# Mutating a minibinder against a Streptomyces carrier domain-containing protein

Target sequence: MSTRHLAGDGSSNLEEIVLGVVAEVVRTDSVTPGDSFYDLGGTSLQAVRICTRLGPRLGTDISPDTLFESGDLAEFIQAIAAAWA

Starting binder sequence: SEAFLRYAARNPSEVFLALVGLKAALGREERQKVYRRVAEAEDDEEAFEILERALKKAASPETIRRMRRAAAGLPPKQRREAERIIRKIERSL

Predicted starting complex, target first:
């Protein structure tokens, strides 16, 4: 019996989606979970754009506050995943 | 939150204060509606205007206090700019 929608599986897909949107909005080729949105040079308006784009892709509203309060993208991804659990 | 303050130091004070103020003044659903309009803006200037209008409409003395508290954590240049912006909003109350 297989339950393939576990948090771990969802986290892998979630990570790809989040990192892709961040890379698109910040306009960079290389974004990893260990990157800080702050260190990437991210702005408050970009944070709003990222979260607004993520909502439809993930089927839930993501507050920019979640990104502002995350020390790196791994924490951001974990915070989103925790809200699903 | 320290990450939030570090981030604020690199951003236009108008945007940062609006986000602080809107969090204090609006419930999550109303804030999200504003953020959607911001994300749909053609450029940063339009996005700033949307944020400023929403903040002025919703602002209260408590909103001003929250923005001043946040501004106190900014570097001197950004703090001076933030204080100017806060006074502008306060005068519109």
């Amino acid at each position: 019996m297989s339950t393939r929608h576990l948090a771990g599986d969802g986290s892998s897909n979630l990570e790809e989606i989040v990192l892709g949107v961040v890379a698109e909005v910040v306009r960079t080729d290389s974004v990893t979970p260990g990157d800080s949105f702050y260190d990437l040079g991210g702005t408050s308006l970009q944070a709003v754009r990222i979260c607004t784009r993520l909502g439809p892709r993930l089927g839930t509203d993501i507050s920019p506050d979640t990104l502002f309060e995350s020390g790196d993208l791994a924490e951001f991804i974990q915070a989103i995943a925790a809200a699903w659990a | 939150s320290e990450a939030f303050l570090r981030y604020a130091a690199r951003n236009p004070s108008e945007v940062f204060l609006a986000l602080v103020g809107l969090k204090a003044a609006l419930g999550r659903e109303e804030r999200q509606k504003v953020y959607r309009r911001v994300a749909e803006a053609e450029d940063d200037e339009e996005a700033f205007e949307i944020l400023e209008r929403a903040l002025k409409k919703a602002a209260s003395p408590e909103t001003i206090r929250r923005m001043r508290r946040a501004a106190a954590g900014l570097p001197p240049k950004q703090r001076r700019e933030a204080e100017r912006i806060i006074r502008k909003i306060e005068r519109s109350l």

The target was a carrier domain-containing protein from Streptomyces, possibly just one domain of it. Its site combined the hydrophobic side chains of Phe37, Tyr38, Leu45, Val48, Pro64 and Phe68, a small polar stretch from Gly42 to Ser44, the basic Arg49, and the acidic Asp61, Asp65 and Glu69. The 93-residue binder met this surface with its first four helices.

All structures and changes in binding described here were predicted, and none was measured. Each round was built on the running best, initially the starting binder.

## Round 1: aspartate 44 to leucine

When aspartate 44 to leucine was modeled, the complex was about as stable as before. In the binder's fourth helix, Asp44 had rested against target Leu45 and formed a salt bridge with target Arg49. Leucine kept only the packing. Elsewhere, binder Leu19 reached target Val48 and the backbone of binder Ala39 hydrogen-bonded to Arg49, which may have offset the loss. The mutation was not kept.

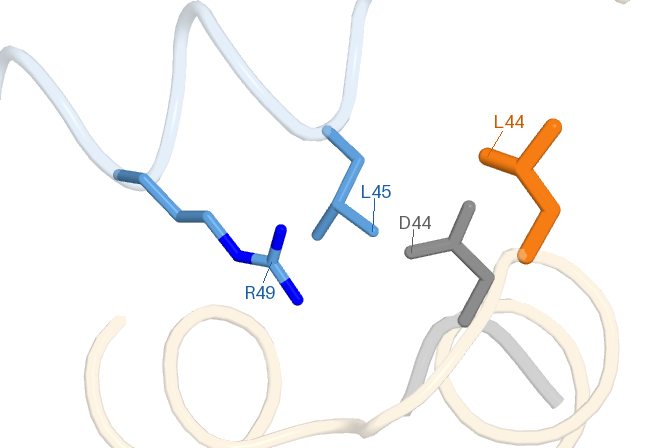
Aspartate 44 to leucine beside target Leu45 and Arg49, with the old side chain gray, the new one orange and target residues blue. Here and below, any dashes link polar atoms that lie close in one sampled model; the discussion ignores those that don't recur across predictions.

## Round 2: alanine 3 to asparagine and asparagine 11 to tyrosine

Carrying alanine 3 to asparagine and asparagine 11 to tyrosine, the binder was predicted to bind much like the running best. Position 3, in the first helix, only grazed the target around Phe68 with either side chain. In the following loop, Tyr11 lay against target Thr43 and Ser44 as Asn11 had, added Gly42, and hydrogen-bonded to the backbone of Gly42 instead of Ser44. This looked like an even trade, and neither mutation was retained.

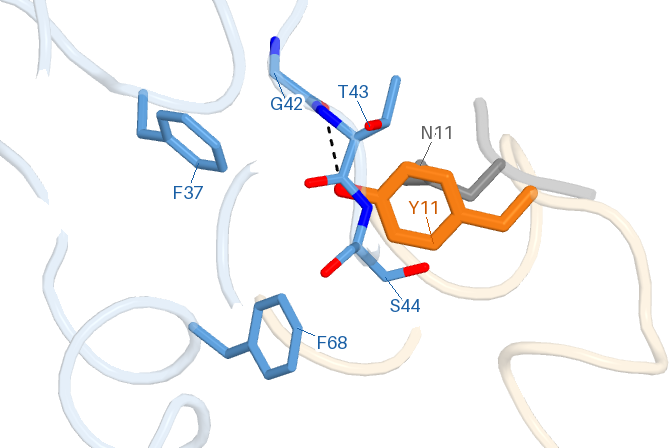
Asparagine 11 to tyrosine with target Gly42, Thr43 and Ser44.

## Round 3: arginine 6 to isoleucine and valine 38 to methionine

Arginine 6 to isoleucine with valine 38 to methionine rendered the modeled binder neither more nor less potent. Ile6, in the first helix, gave up arginine's contact with target Tyr38, and binder Phe4 left target Phe68. In the third helix, Met38 covered target Val48 as valine had, its extra length finding no new partner. The running best was unchanged.

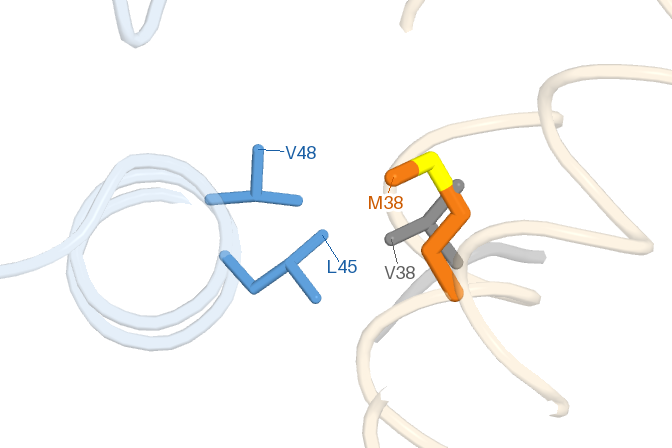
Valine 38 to methionine near target Leu45 and Val48.

## Round 4: tyrosine 7 to valine

For tyrosine 7 to valine, the predicted effect on binding was unfavorable. From the binder's first helix, Tyr7 had lain against target Phe37, Tyr38, Gly42, Thr43 and Phe68. The variant could not be placed reliably on the target, so its contacts were unknown. Valine was probably too short to span this largely aromatic patch, and tyrosine stayed.

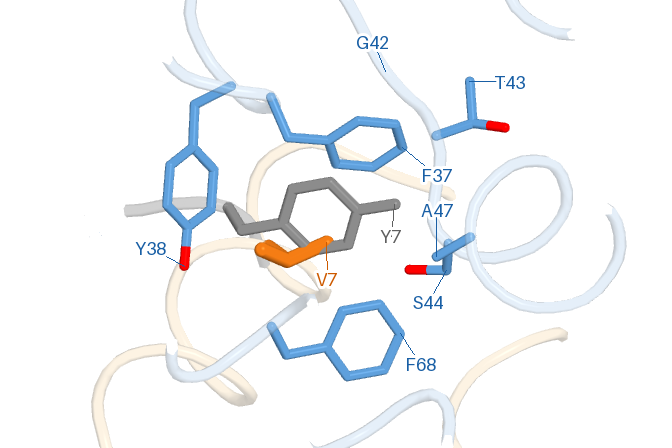
Tyrosine 7 to valine among target Phe37, Tyr38, Thr43 and Phe68.

## Round 5: arginine 31 to phenylalanine

Predicted binding under arginine 31 to phenylalanine was impaired. Arg31, in the binder's third helix, had formed a salt bridge with target Asp65, and the variant gave no dependable model of the complex. A nonpolar ring cannot pair with a carboxylate, which plausibly explained the loss. Arginine was retained.

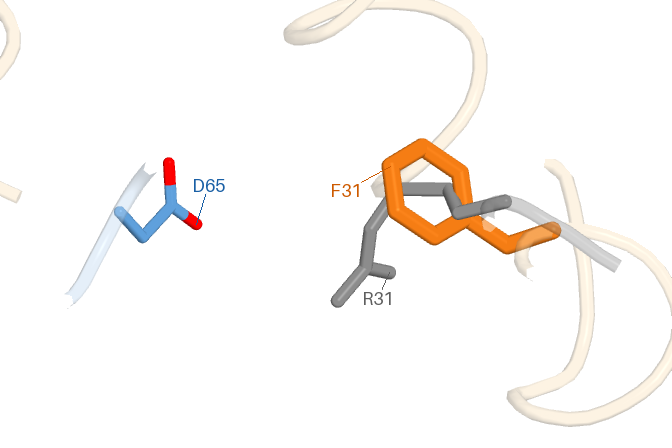
Arginine 31 to phenylalanine beside target Asp65.

## Round 6: tyrosine 7 to phenylalanine

The binder bearing tyrosine 7 to phenylalanine was expected to engage the target about as tightly as the running best. The ring still met target Phe37, Tyr38, Thr43 and Phe68, exchanging Gly42 for Ser44, while binder Ala3 picked up Tyr38. Together with the valine result, this suggested that the ring mattered more than its hydroxyl. The mutation was not adopted.

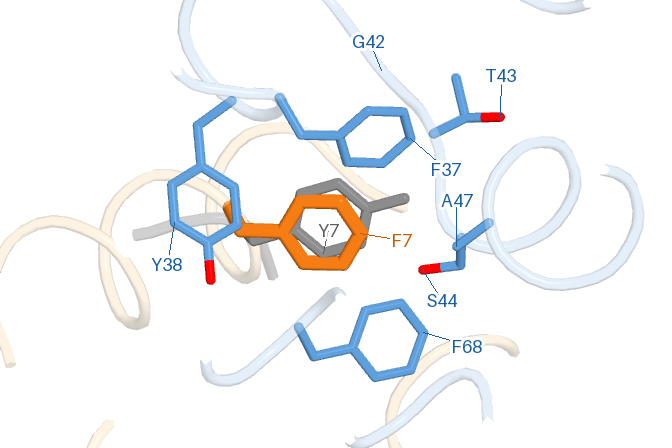
Tyrosine 7 to phenylalanine with target Phe37, Tyr38, Ser44 and Phe68.

## Round 7: aspartate 44 to asparagine

Modeling aspartate 44 to asparagine left the stability of the complex essentially unaffected. Binder Asn44 stayed against target Leu45 and replaced the salt bridge to target Arg49 with a hydrogen bond. Since leucine had also been tolerated, a negative charge here seemed dispensable. Aspartate remained in the running best.

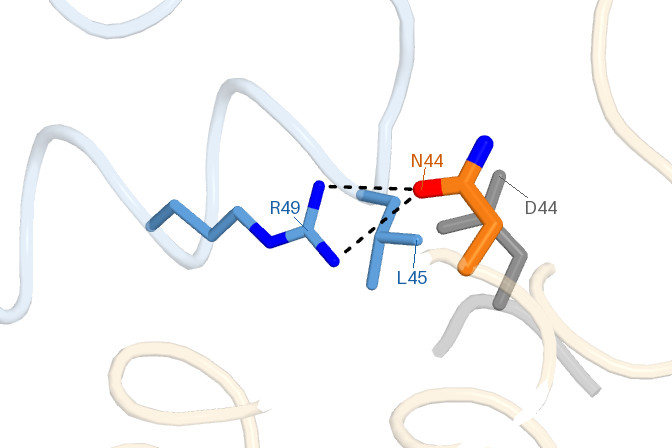
Aspartate 44 to asparagine beside target Leu45 and Arg49.

## Round 8: phenylalanine 4 to methionine and lysine 23 to glutamate

Carrying phenylalanine 4 to methionine and lysine 23 to glutamate, the binder was predicted to be far stronger than the running best. In the first helix, Phe4 had touched target Phe68, whereas the flexible Met4 also reached Asp65 and Glu69. In the second helix, Lys23 had formed salt bridges with those same acids. Glu23 instead hydrogen-bonded to target Ser63 and sat against Asp65, an ordinarily repulsive pairing.

Elsewhere, binder Phe16 gained target Phe68, binder Leu19 gained target Val48, and binder Tyr7 hydrogen-bonded to the backbone of target Gly42, while binder Asp44 left target Leu45. Better overall seating may have outweighed the poorer charge match, but neither mutation could be credited alone. Both were carried forward.

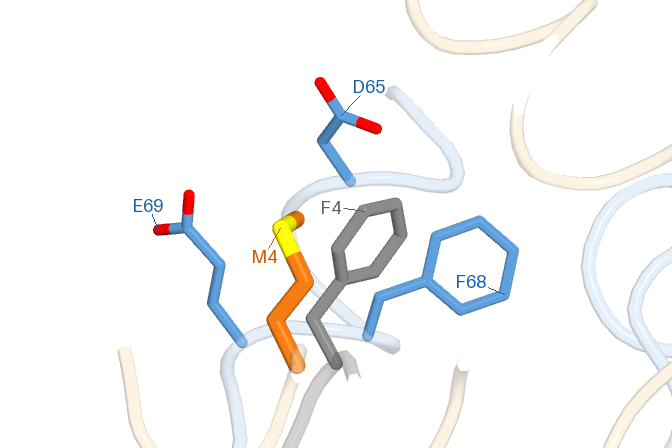
Phenylalanine 4 to methionine with target Asp65, Phe68 and Glu69.

## Round 9: arginine 6 to isoleucine and arginine 10 to lysine

Arginine 6 to isoleucine with arginine 10 to lysine left the binder's predicted potency about the same. Position 6 now had no lasting target contact with either residue. A turn further along the first helix, Lys10 kept arginine's packing on target Tyr38 but lost its salt bridge with target Asp39. That bridge apparently added little, and neither mutation was kept.

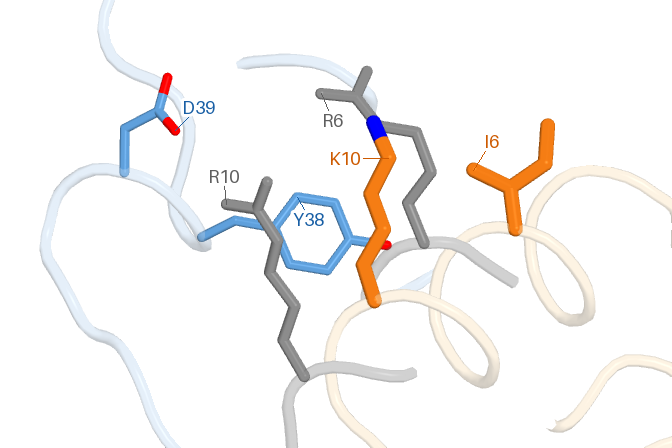
Arginine 10 to lysine and arginine 6 to isoleucine, with target Tyr38 and Asp39.

## Round 10: glutamine 32 to arginine and alanine 47 to serine

For glutamine 32 to arginine with alanine 47 to serine, the computed effect on binding was strongly unfavorable. In the third helix, Arg32 turned glutamine's packing on target Asp61 into a salt bridge. In the fourth, Ser47 pressed on target Leu45, which alanine had only brushed, and hydrogen-bonded to target Arg49.

These apparent gains did not explain the result. Contacts shifted elsewhere, however: binder Met4 lost target Glu69, binder Val15 lost target Ser44, and a hydrogen bond from binder Tyr7 moved from target Gly42 to Tyr38. The pair may have unsettled the fit, and it was discarded.

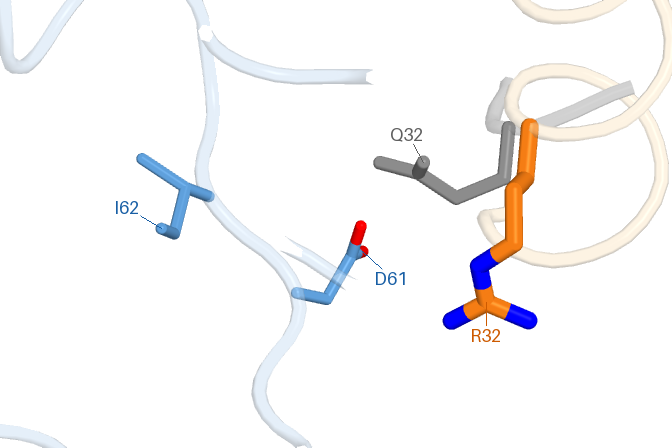
Glutamine 32 to arginine beside target Asp61 and Ile62.

## Round 11: glutamate 23 to alanine and alanine 47 to threonine

Under glutamate 23 to alanine and alanine 47 to threonine, predicted binding was severely impaired, and no trustworthy complex emerged. Alanine could not supply Glu23's hydrogen bond to target Ser63, and threonine brought a polar, branched group next to target Leu45. Both variants at binder position 47 had fared badly, hinting at a preference for alanine, but each had included another mutation. Neither change was kept.

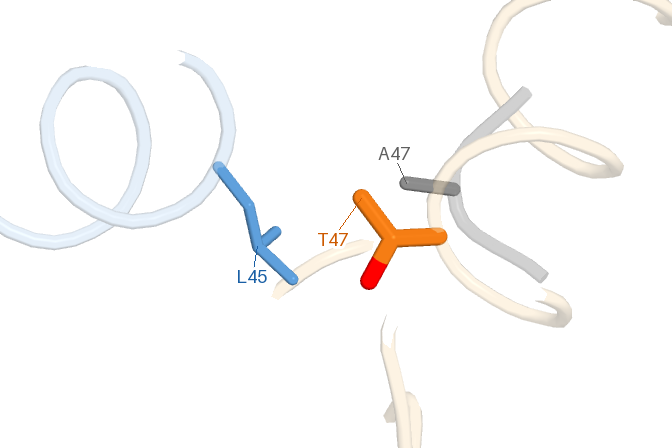
Alanine 47 to threonine near target Leu45, with the variant laid onto the earlier design's pose.

## Round 12: tyrosine 7 to isoleucine

The binder bearing tyrosine 7 to isoleucine was predicted to engage the target far less tightly than the running best. Tyr7 had packed against target Phe37, Tyr38 and Phe68 and hydrogen-bonded to the backbone of Gly42 and Ser44. As with valine, the variant's placement was uncertain. Hydrophobicity alone seemed insufficient where phenylalanine's flat ring had served, and tyrosine stayed.

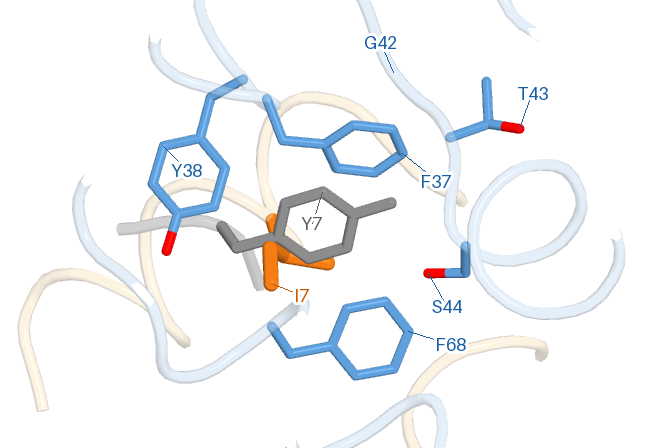
Tyrosine 7 to isoleucine among target Phe37, Tyr38, Gly42, Ser44 and Phe68.

## Round 13: phenylalanine 16 to leucine and aspartate 43 to tryptophan

When phenylalanine 16 to leucine and aspartate 43 to tryptophan were modeled together, the complex was greatly destabilized. Leu16, in the second helix, still touched target Phe68, though without an aromatic face. In a binder loop, Trp43 lost even aspartate's faint contact with target Leu45. Hydrogen bonds around the first helix rearranged, binder Met4 left target Glu69, and binder Ala39 lost its backbone bond to target Arg49. Either mutation might have been responsible, and both were dropped.

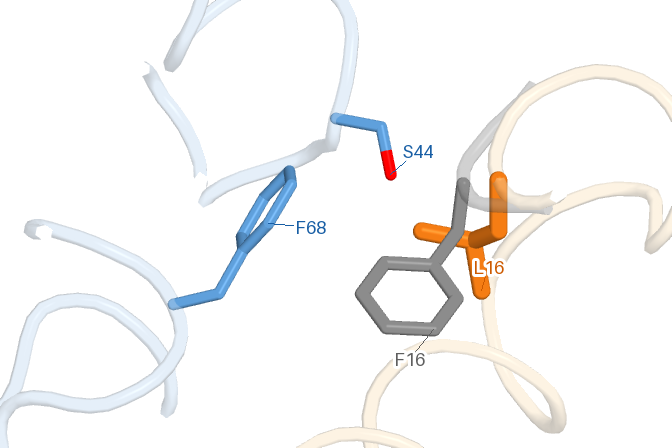
Phenylalanine 16 to leucine near target Ser44 and Phe68.

## Round 14: arginine 6 to tryptophan and asparagine 11 to leucine

Carrying arginine 6 to tryptophan and asparagine 11 to leucine, the binder was probably far weaker, by prediction, than the running best. It had no reliable modeled position. Binder Arg6 had made no consistent contact and Asn11 had only skimmed target Gly42, so lost contacts explained little. Isoleucine at 6 and tyrosine at 11 had been tolerated earlier, leaving the cause unclear. The pair was set aside.

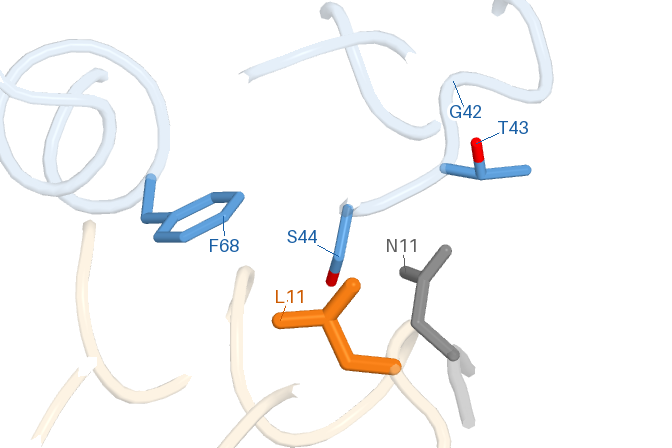
Asparagine 11 to leucine near target Gly42, Thr43 and Ser44, with the variant laid onto the earlier design's pose.

## Round 15: leucine 19 to alanine

Leucine 19 to alanine rendered the binder much less potent in the prediction. From the second helix, Leu19 had spanned target Val48 and Phe68. The variant could not be positioned with confidence, but a lone methyl group would likely leave a gap between those hydrophobic side chains. Leucine was retained.

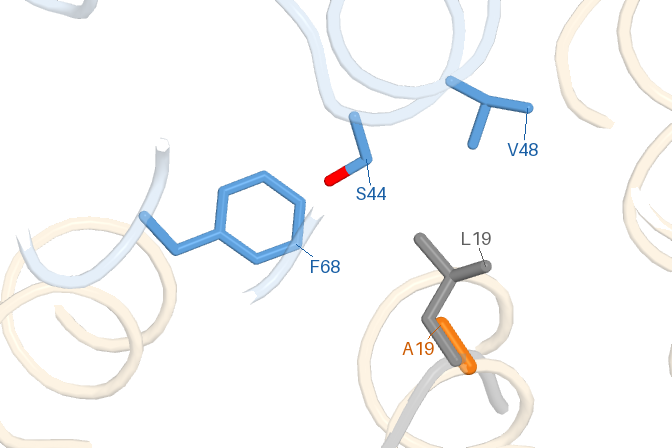
Leucine 19 to alanine with target Ser44, Val48 and Phe68.

## Round 16: glutamine 32 to phenylalanine

For glutamine 32 to phenylalanine, the predicted effect on binding was favorable. Gln32 had touched only target Asp61, whereas the ring lay along Asp61, Ile62 and Ser63. Nearby, binder Arg28 switched from packing on Asp61 to hydrogen-bonding with its backbone. Broader coverage of this target loop, which arginine had not provided in round 10, probably accounted for the gain. The variant became the running best.

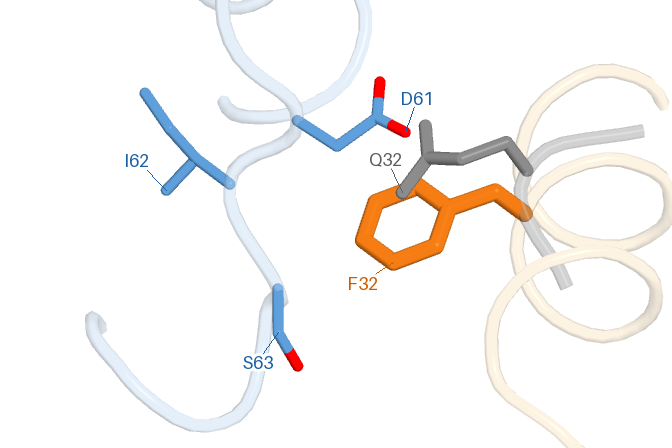
Glutamine 32 to phenylalanine with target Asp61, Ile62 and Ser63.

## Round 17: glycine 27 to proline

Under glycine 27 to proline, predicted binding was preserved. Neither residue made a persistent target contact from this binder loop between the second and third helices. Any stiffening by proline brought no evident benefit, and glycine stayed.

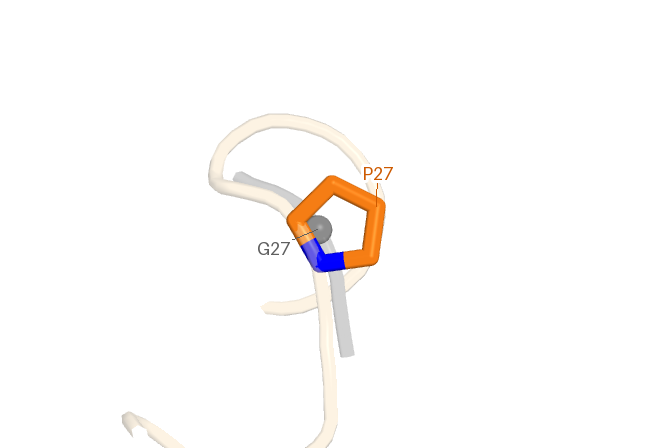
Glycine 27 to proline, with no target residue close enough to be drawn.

## The resulting design

Final binder sequence: SEAMLRYAARNPSEVFLALVGLEAALGREERFKVYRRVAEAEDDEEAFEILERALKKAASPETIRRMRRAAAGLPPKQRREAERIIRKIERSL

The best design overall came from round 16 and carried phenylalanine 4 to methionine, lysine 23 to glutamate and glutamine 32 to phenylalanine. It was predicted to bind far better than the starting binder, with a confidently modeled interface. In that final model, however, Met4's contacts and Glu23's hydrogen bond were no longer evident, and Glu23 remained near the like-charged target Asp65, so the reason for their joint benefit stayed uncertain.

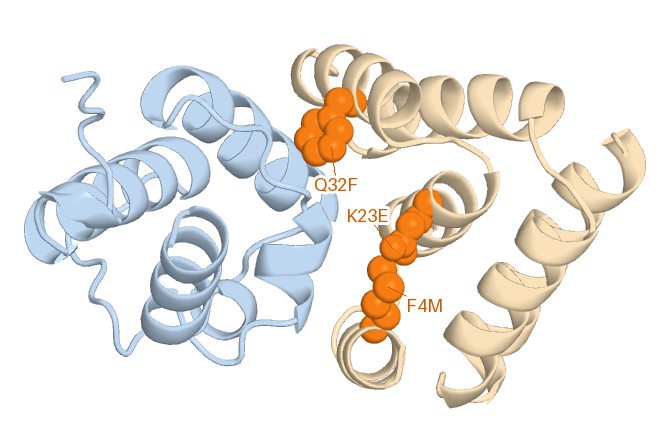
The final complex, with the target pale blue, the binder pale orange and the side chains that differ from the start as orange spheres.

## What the predictions favored against this target

The predictions favored a hydrophobic center built around target Phe68. It called for an aromatic ring at binder position 7, against target Tyr38 and Phe68, and a side chain with leucine's reach at 19, bridging to target Val48. Binder Phe16 also lay on Phe68, though its role was never isolated. At the edge, the models preferred phenylalanine at 32 along the target's Asp61 to Ser63 loop, and Met4 and Glu23 as a pair. Binder Tyr35 on target Pro64, Val38 on target Val48, and Ala39 on target Arg49 and Thr52 rounded out the surface.

The mutations to avoid, by these predictions, were branched aliphatic residues at 7, alanine at 19, and phenylalanine in place of Arg31. Serine and threonine at 47 were suspect, though only tried in pairs. Salt bridges were an unreliable guide: those from binder positions 10 and 44 were dispensable, those from 23 vanished in a much improved variant, and a new one at 32 appeared in a much poorer one. Close packing tracked predicted binding better than charge matching did.